The target is an ABC transporter ATPase from Cytophagia.

Target sequence: MIVPFDALPETARVWIYQSDRSLQPGESDIIKSRISGFLEKWTAHGNTLHAGVDIVHAHFIIIGLDESLSGASGCSIDSLFRDLSALGKELNVDFFNRELIAFFVNNKVKLIRRGDLKTFFTEVNAEVLTFNNLVSTKGALEQTWLQAAKFGWLKRYMPTVTV

Starting minibinder: MEEEEELTEEELLRMLRFMNSYLNFLYRVIQRSTGSKEYKKTLSSFYEALNELFADAVEAYDEGDSEEAKEAFEEFLRLLLIVERFIRLNQ

Folding the sequences together gives this model.
């Protein structure tokens, strides 16, 4: 069952899928339409799931689920993964590339390969904004999704700083 | 053919999301603390140690090493219990 993403509560569970490239406006429309079709029929244990989709910064597909009535099952999440994988193949885009780390630089998403992180941090400071795709609620998405890279697992890739 | 006790992709992500959330919580505890300089320094040391375990788990997960990710998570939980006791006994 489709719910407008903006209408989801702050407690809604979220999943963030990062594109390996910038999505074109036409691609974003196709993705949103296809995922909306999937979400209309999305169920767990025979119960309708109340979910929405948003596409942000031409790079992030965000699925939100209002779990107040029914939560997702492992099978439900697997079916979402399969739908996204099929869509990615059709569009020649990879939503599951863990080697790509997203930063927000000059109001644009910049994707950096893991192997280039140490070099990247010699070119920018520890306050560079990154997308914390591990946030799990809509509230956290609104508050801490975009954060300084020094807060979290990226800190180990930064130059040593004497305080 | 028995069902194996393997971590699913979603279970691994739940572990990472938990660690991420706890670190955000602990950071806020440190920022809001009215405790001594030594209390805040101890909490900051705990934060850094937990953050290293979180980074270990993230890297293991990204490399497809689910057992190493789980081990880092289990160590995170053990340290978390020490941190929680420390906070409770000093607040």
């Amino acid at each position: 069952m489709i719910v407008p993403f903006d209408a989801l509560p702050e407690t809604a569970r979220v999943w963030i899928y990062q594109s390996d490239r910038s999505l074109q406006p036409g691609e974003s429309d196709i993705i949103k339409s296809r995922i909306s079709g999937f979400l209309e029929k999305w169920t767990a244990h025979g119960n309708t799931l109340h979910a929405g989709v948003d596409i942000v910064h031409a790079h992030f597909i965000i699925i939100g689920l209002d779990e107040s009535l029914s939560g997702a099952s492992g099978c439900s999440i697997d079916s979402l993964f399969r739908d996204l994988s099929a869509l990615g193949k059709e569009l020649n885009v990879d939503f599951f590339n863990r080697e790509l780390i997203a930063f927000f630089v000059n109001n644009k998403v910049k994707l950096i390969r893991r192997g280039d992180l140490k070099t990247f941090f010699t070119e920018v400071n520890a306050e560079v904004l990154t997308f914390n795709n591990l946030v799990s609620t809509k509230g956290a998405l609104e508050q801490t999704w975009l954060q300084a890279a020094k807060f979290g697992w990226l800190k180990r890739y930064m130059p040593t700083v004497t305080v | 053919m028995e069902e194996e006790e393997e971590l699913t992709e979603e279970e691994l992500l739940r572990m990472l999301r938990f660690m991420n959330s706890y670190l955000n919580f602990l950071y806020r505890v440190i920022q809001r603390s009215t405790g001594s300089k030594e209390y805040k320094k101890t909490l900051s040391s705990f934060y850094e140690a937990l953050n290293e375990l979180f980074a270990d788990a993230v890297e293991a997960y990204d490399e497809g090493d689910s057992e190493e990710a789980k081990e880092a998570f289990e160590e995170f939980l053990r340290l978390l219990l020490i941190v929680e006791r420390f906070i409770r006994l000093n607040q």

Every structure and outcome here is a computed prediction, untested by experiment.

Problem: The first mutant makes N20M, N51S and E52Q. In the starting design, our baseline, N20 hydrogen-bonds to target N132 and touches L134, N51 bonds to the backbone of target G152, and E52 forms a salt bridge and a backbone hydrogen bond with target R156. Would these mutations compromise the binder's hold?

Solution: Yes, probably severely. No reliable bound arrangement emerges. Losing several polar contacts together is a plausible cause, though no single mutation can be blamed.

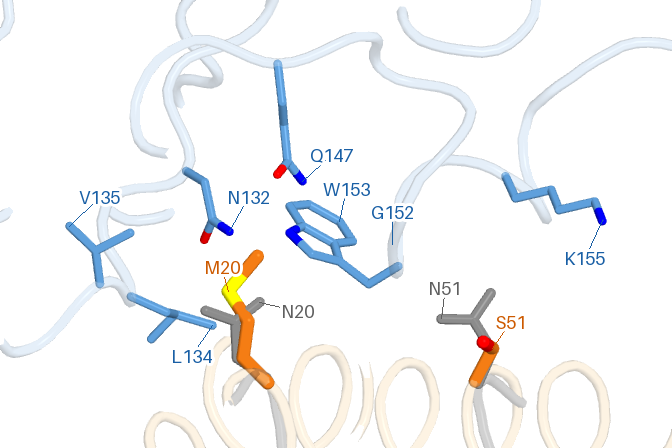
N20M and N51S overlaid on the baseline pose near target N132, L134 and G152, with old side chains gray, new ones orange and target residues blue. Here and below, any dashes link polar atoms that lie close in one sampled model; only those that persist from model to model count as bonds in the text.

Problem: Should I prioritize E10N, A55M and E59T? Binder E10 pairs with target R13 and touches I77, A55 sits against target W153 and R156, and E59 pairs with target R156 and hydrogen-bonds to Y157.

Solution: No, predicted binding falls sharply, leaving the binder's placement uncertain. Two acids that faced arginines are gone, and methionine may be too bulky for alanine's space.

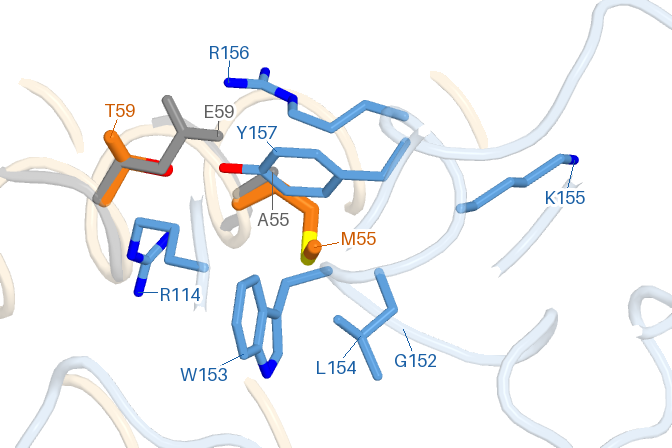
A55M and E59T overlaid on the baseline pose near target W153, R156 and Y157.

Problem: Binder R14 lies near the like-charged target R13, F54 rests on target L134 and W153, and Y61 hydrogen-bonds to target R98. Which binds more tightly, the baseline or a mutant with R14D, F54W and Y61K?

Solution: Neither; the predictions look equivalent, so the baseline stays. The mutant sits differently, with W54 against target R114 and no lasting contacts from D14 or K61. These contacts don't explain the tie.

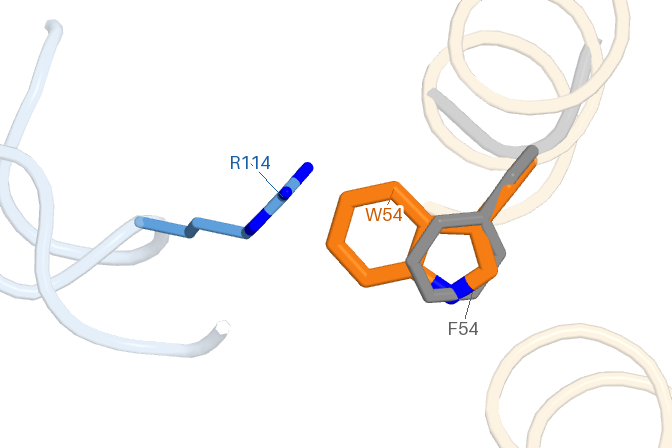
F54W beside target R114, with the old binder overlaid on the new pose.

Problem: Is a mutant with Y47A and N51L expected to keep, gain or lose binding? Binder Y47 only grazes target F151 and G152, while N51 hydrogen-bonds to the backbone of that glycine.

Solution: It is expected to lose a great deal, and no convincing complex forms. Leucine's side chain cannot make asparagine's hydrogen bond, which may matter, although removing the tyrosine ring could also contribute.

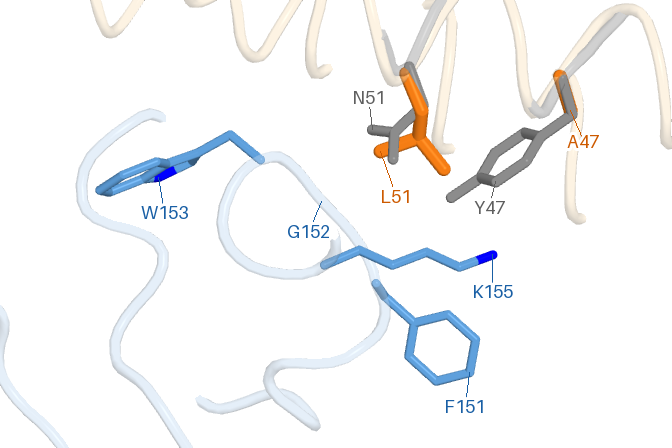
N51L and Y47A overlaid on the baseline pose near target F151, G152 and W153.

Problem: Binder E9 makes a salt bridge with target R98, as E52 does with target R156. Would E9D with E52A loosen the binder's grip?

Solution: Yes, the predicted loss is large, with no trustworthy structure to inspect. E9D preserves its charge while E52A removes one, making the latter the likelier suspect.

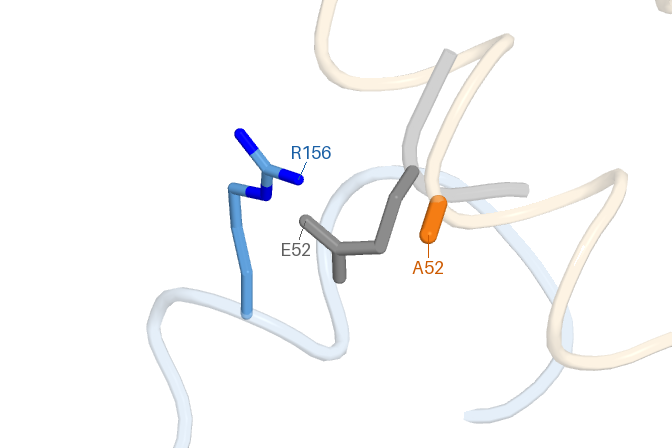
E52A beside target R156.

Problem: Binder D62 lies against target R114 and forms a salt bridge with it. Should D62M be a priority when choosing binders to make?

Solution: Yes, predicted binding rises, and this becomes the baseline. M62 nestles against target R98, R114 and W153. Binder E63 takes over the salt bridge, while Y61 loses its hydrogen bond to target R98. Flexible, nonpolar methionine probably suits the surface formed by the tryptophan ring and the arginines' hydrocarbon stems.

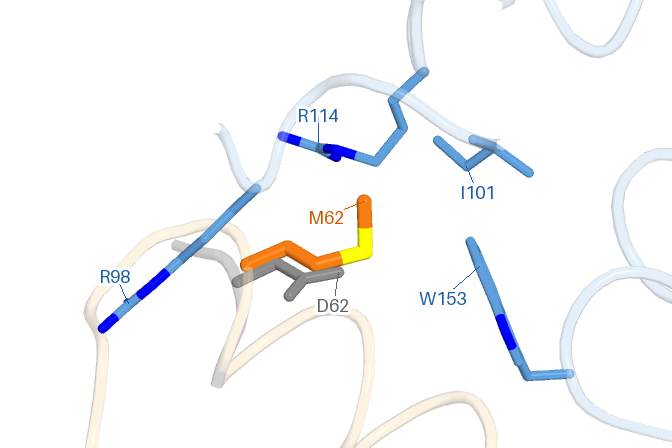
D62M among target R98, I101, R114 and W153.

Problem: Compare the baseline with a mutant carrying R17K, Y27F and E59R. Binder R17 touches target L134 near R13, Y27 leans on target F151, and E59 engages target R156 and Y157. Which binds more tightly?

Solution: The baseline, by a wide predicted margin; the mutant cannot be placed reliably. Two mutations are conservative, so suspicion falls on E59R, which would put a positive charge beside target R156.

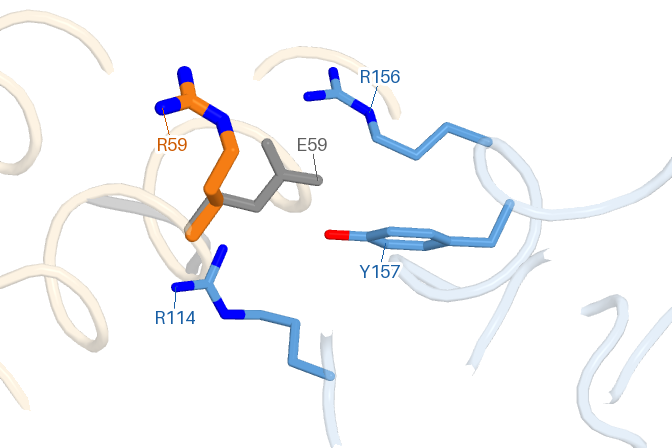
E59R overlaid on the baseline pose near target R114, R156 and Y157.

Problem: Binder F54 contacts target L134 and W153, and E63 pairs with target R114. With F54L and E63D, should we expect binding to hold, rise or fall?

Solution: It is predicted to rise, and both mutations join the baseline. L54 retains the contact with target W153, D63 keeps the salt bridge despite the nearby target E99, and binder Y47 gains a hydrogen bond to the backbone of target F151. The smaller side chains may let the second helix settle better, but their contributions cannot be separated.

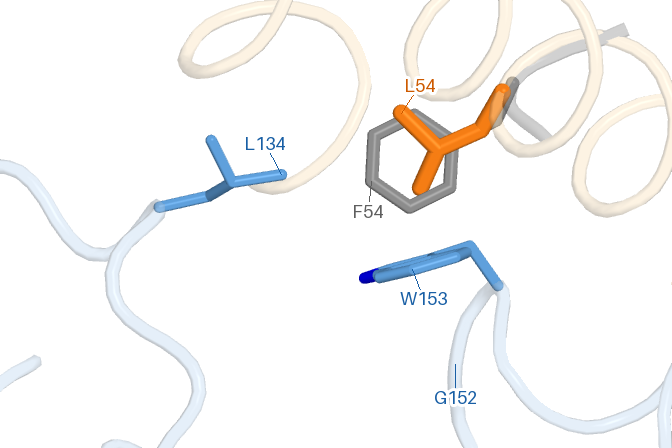
F54L near target L134, G152 and W153.

Problem: Would E9D and E59F weaken the hold? Binder E9 pairs with target R98, while E59 pairs with target R156 and hydrogen-bonds to Y157 and, through its backbone, R114.

Solution: Unlikely; the modelled hold is about the same, and the baseline stands. D9 keeps its salt bridge, and F59 lies against target R114, L117, W153, R156 and Y157. That packing may offset the lost polar contacts, which include binder Y47's hydrogen bond.

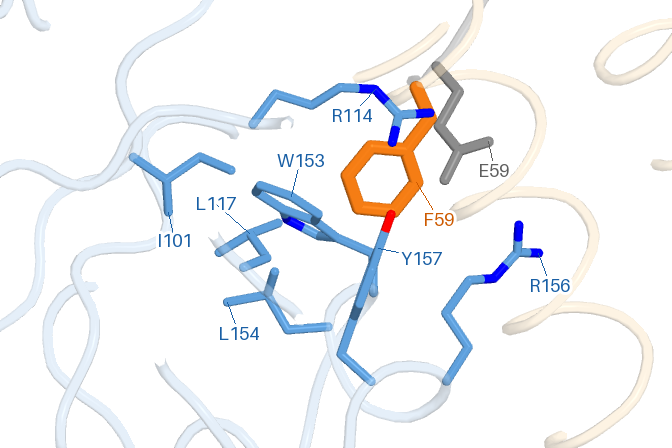
E59F among target R114, L117, W153, R156 and Y157.

Problem: Does a mutant with E9D, R14D and A55G deserve priority? Binder E9 pairs with target R98, R14 faces the positive target R13, and A55 touches target W153 and R156.

Solution: Yes, computed binding improves, and all three enter the baseline. D9 still pairs with target R98, D14 forms a salt bridge with target R13, and G55's backbone hydrogen-bonds to target R156. Binder E10 and N51 gain hydrogen bonds to target W15 and the W153 backbone, respectively. Turning repulsion into attraction probably helps, and glycine may permit a closer approach.

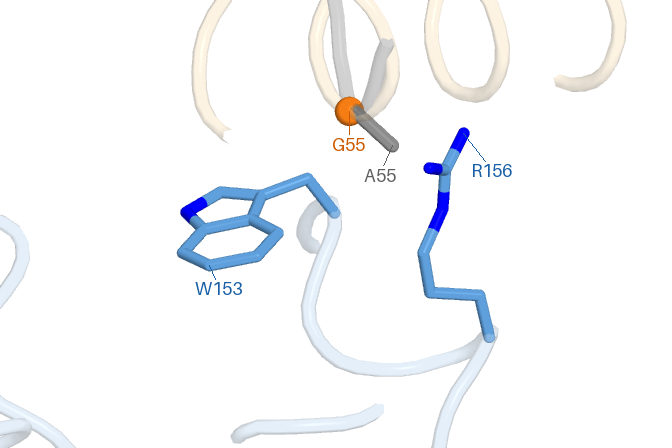
A55G beside target W153 and R156.

Problem: Binder N24 hydrogen-bonds to target T144, E48 pairs with target K155, and E59 holds target R156 and Y157. Which is tighter, the baseline or a mutant with N24D, E48P and E59Q?

Solution: The baseline is predicted to be tighter. D24 merely brushes target T144, P48 makes no stable contact, and Q59 offers target R156 only a hydrogen bond. Binder S21 gains a bond to target S136, but Y27 leaves target F151. Losing two salt bridges probably hurts, and proline may distort the helix.

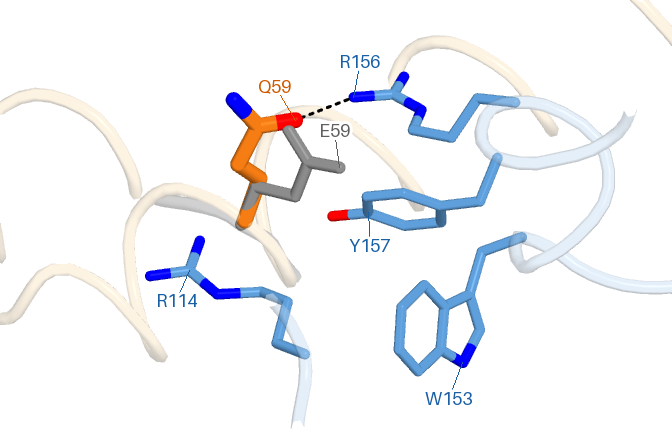
E59Q near target R114, W153, R156 and Y157.

Problem: Is binding likely to be kept, gained or lost with Y27L and E52D? Binder Y27 rests on target F151, and E52 meets target R156 through both charge and backbone.

Solution: It is predicted to be kept, leaving the baseline unchanged. L27 still touches target F151, and D52 retains the backbone hydrogen bond without the salt bridge. That bridge therefore seems dispensable here, although a nearby negative charge may still help.

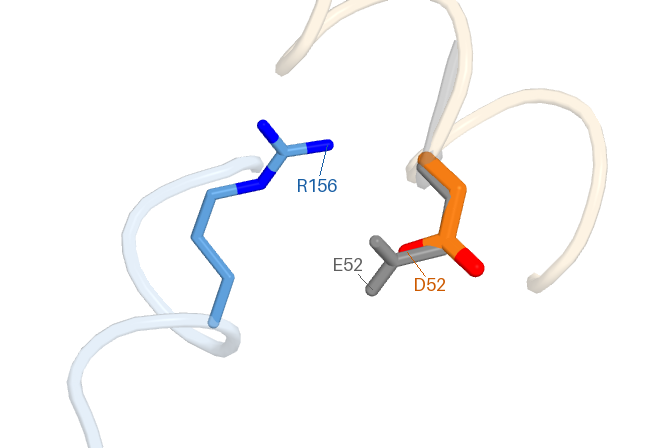
E52D beside target R156.

Problem: Binder E48 and E59 form salt bridges with target K155 and R156, respectively. Would E48A with E59R compromise the hold?

Solution: Yes, the predicted hold weakens. A48 has no persistent partner, and R59 makes only a backbone hydrogen bond to target R114. Binder S21 gains a bond to target S136, while N24 loses its bond to target T144 and Y27 its contact with target F151. Poorer charge matching along this basic patch is the likely cause.

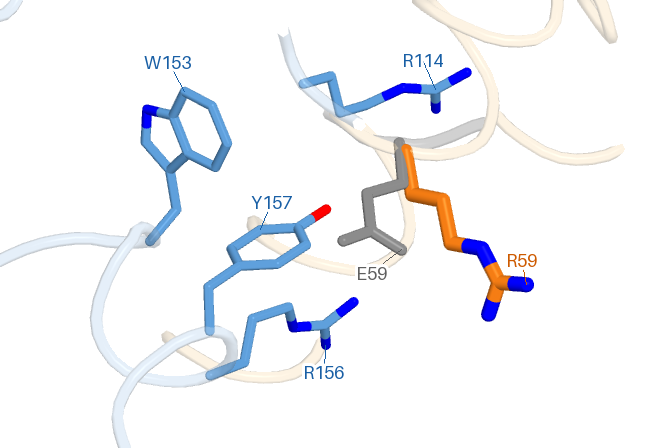
E59R near target R114, W153, R156 and Y157.

Problem: Binder L77 sits in the third helix, with no regular contact with the target. Should I prioritize L77M?

Solution: There is no particular reason to; predicted binding is about the same, and the baseline stays. M77 also remains off the interface, which probably explains the result, even though binder N24 loses its hydrogen bond to target T144.

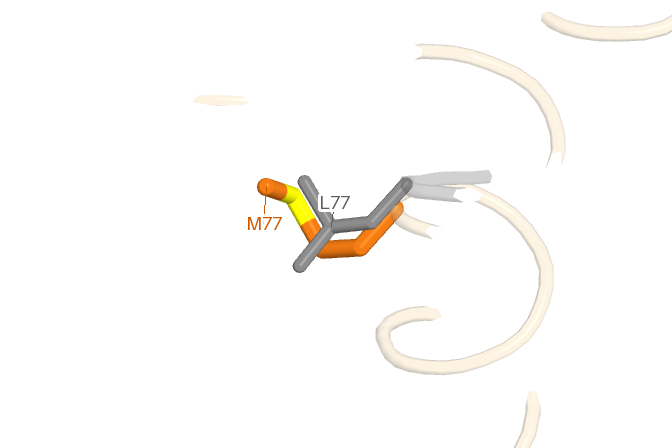
L77M, with no target residue close enough to draw.

Problem: Binder D9 pairs with target R98, L16 lies against target L134, and E59 engages target R156 and Y157. Does the baseline or a mutant with D9S, L16G and E59K bind more tightly?

Solution: The baseline is predicted to bind far better, and the mutant finds no dependable position. Lost salt bridges, lost hydrophobic packing and a lysine facing target R156 could all contribute.

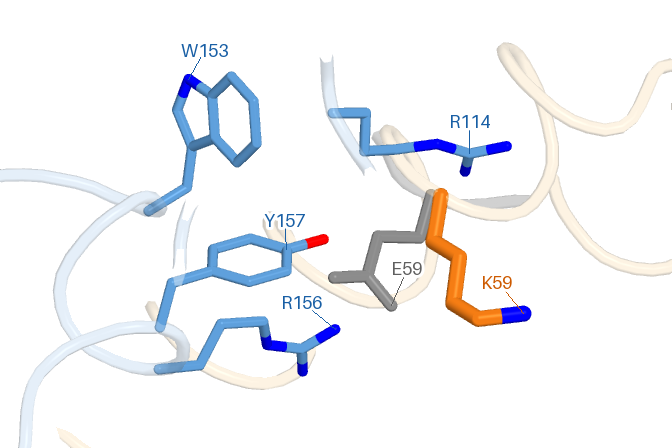
E59K near target R114, W153, R156 and Y157.

The best design overall carries E9D, R14D, F54L, A55G, D62M and E63D. Its interface is modelled with confidence, and it is predicted to bind far better than the starting design.

Final sequence: MEEEEELTDEELLDMLRFMNSYLNFLYRVIQRSTGSKEYKKTLSSFYEALNELLGDAVEAYMDGDSEEAKEAFEEFLRLLLIVERFIRLNQ

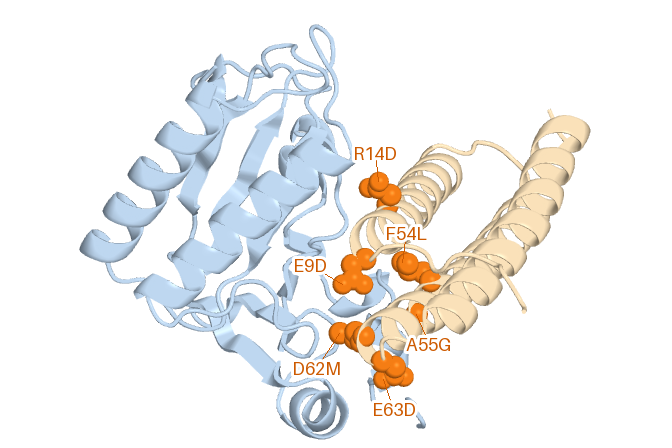
The final complex, with the target pale blue, the binder pale orange and side chains that differ from the start as orange spheres.

So what does this target want? The predictions favor acidic side chains facing its basic ones: binder positions 9 against target R98, 10 and 14 against R13, 48 against K155, 52, 56 and 59 around R156, and 63 against R114.

They also favor nonpolar packing among those charges. Binder L54, V58 and M62 cover target W153, L16 meets target L134, and tyrosine or leucine at binder position 27 suits target F151. Of the improvements, only D62M appears on its own; the others share their credit. The favored binder also keeps position 55 tiny and retains hydrogen-bonding asparagines at 20 and 51.

The predictions argue against bulk at binder position 55, replacing those asparagines, and removing the acids at 48 and 52, though this evidence comes from combined mutations. At binder position 59, they favor glutamate and tolerate phenylalanine, while every mutant carrying threonine, glutamine, arginine or lysine there is predicted to bind less well.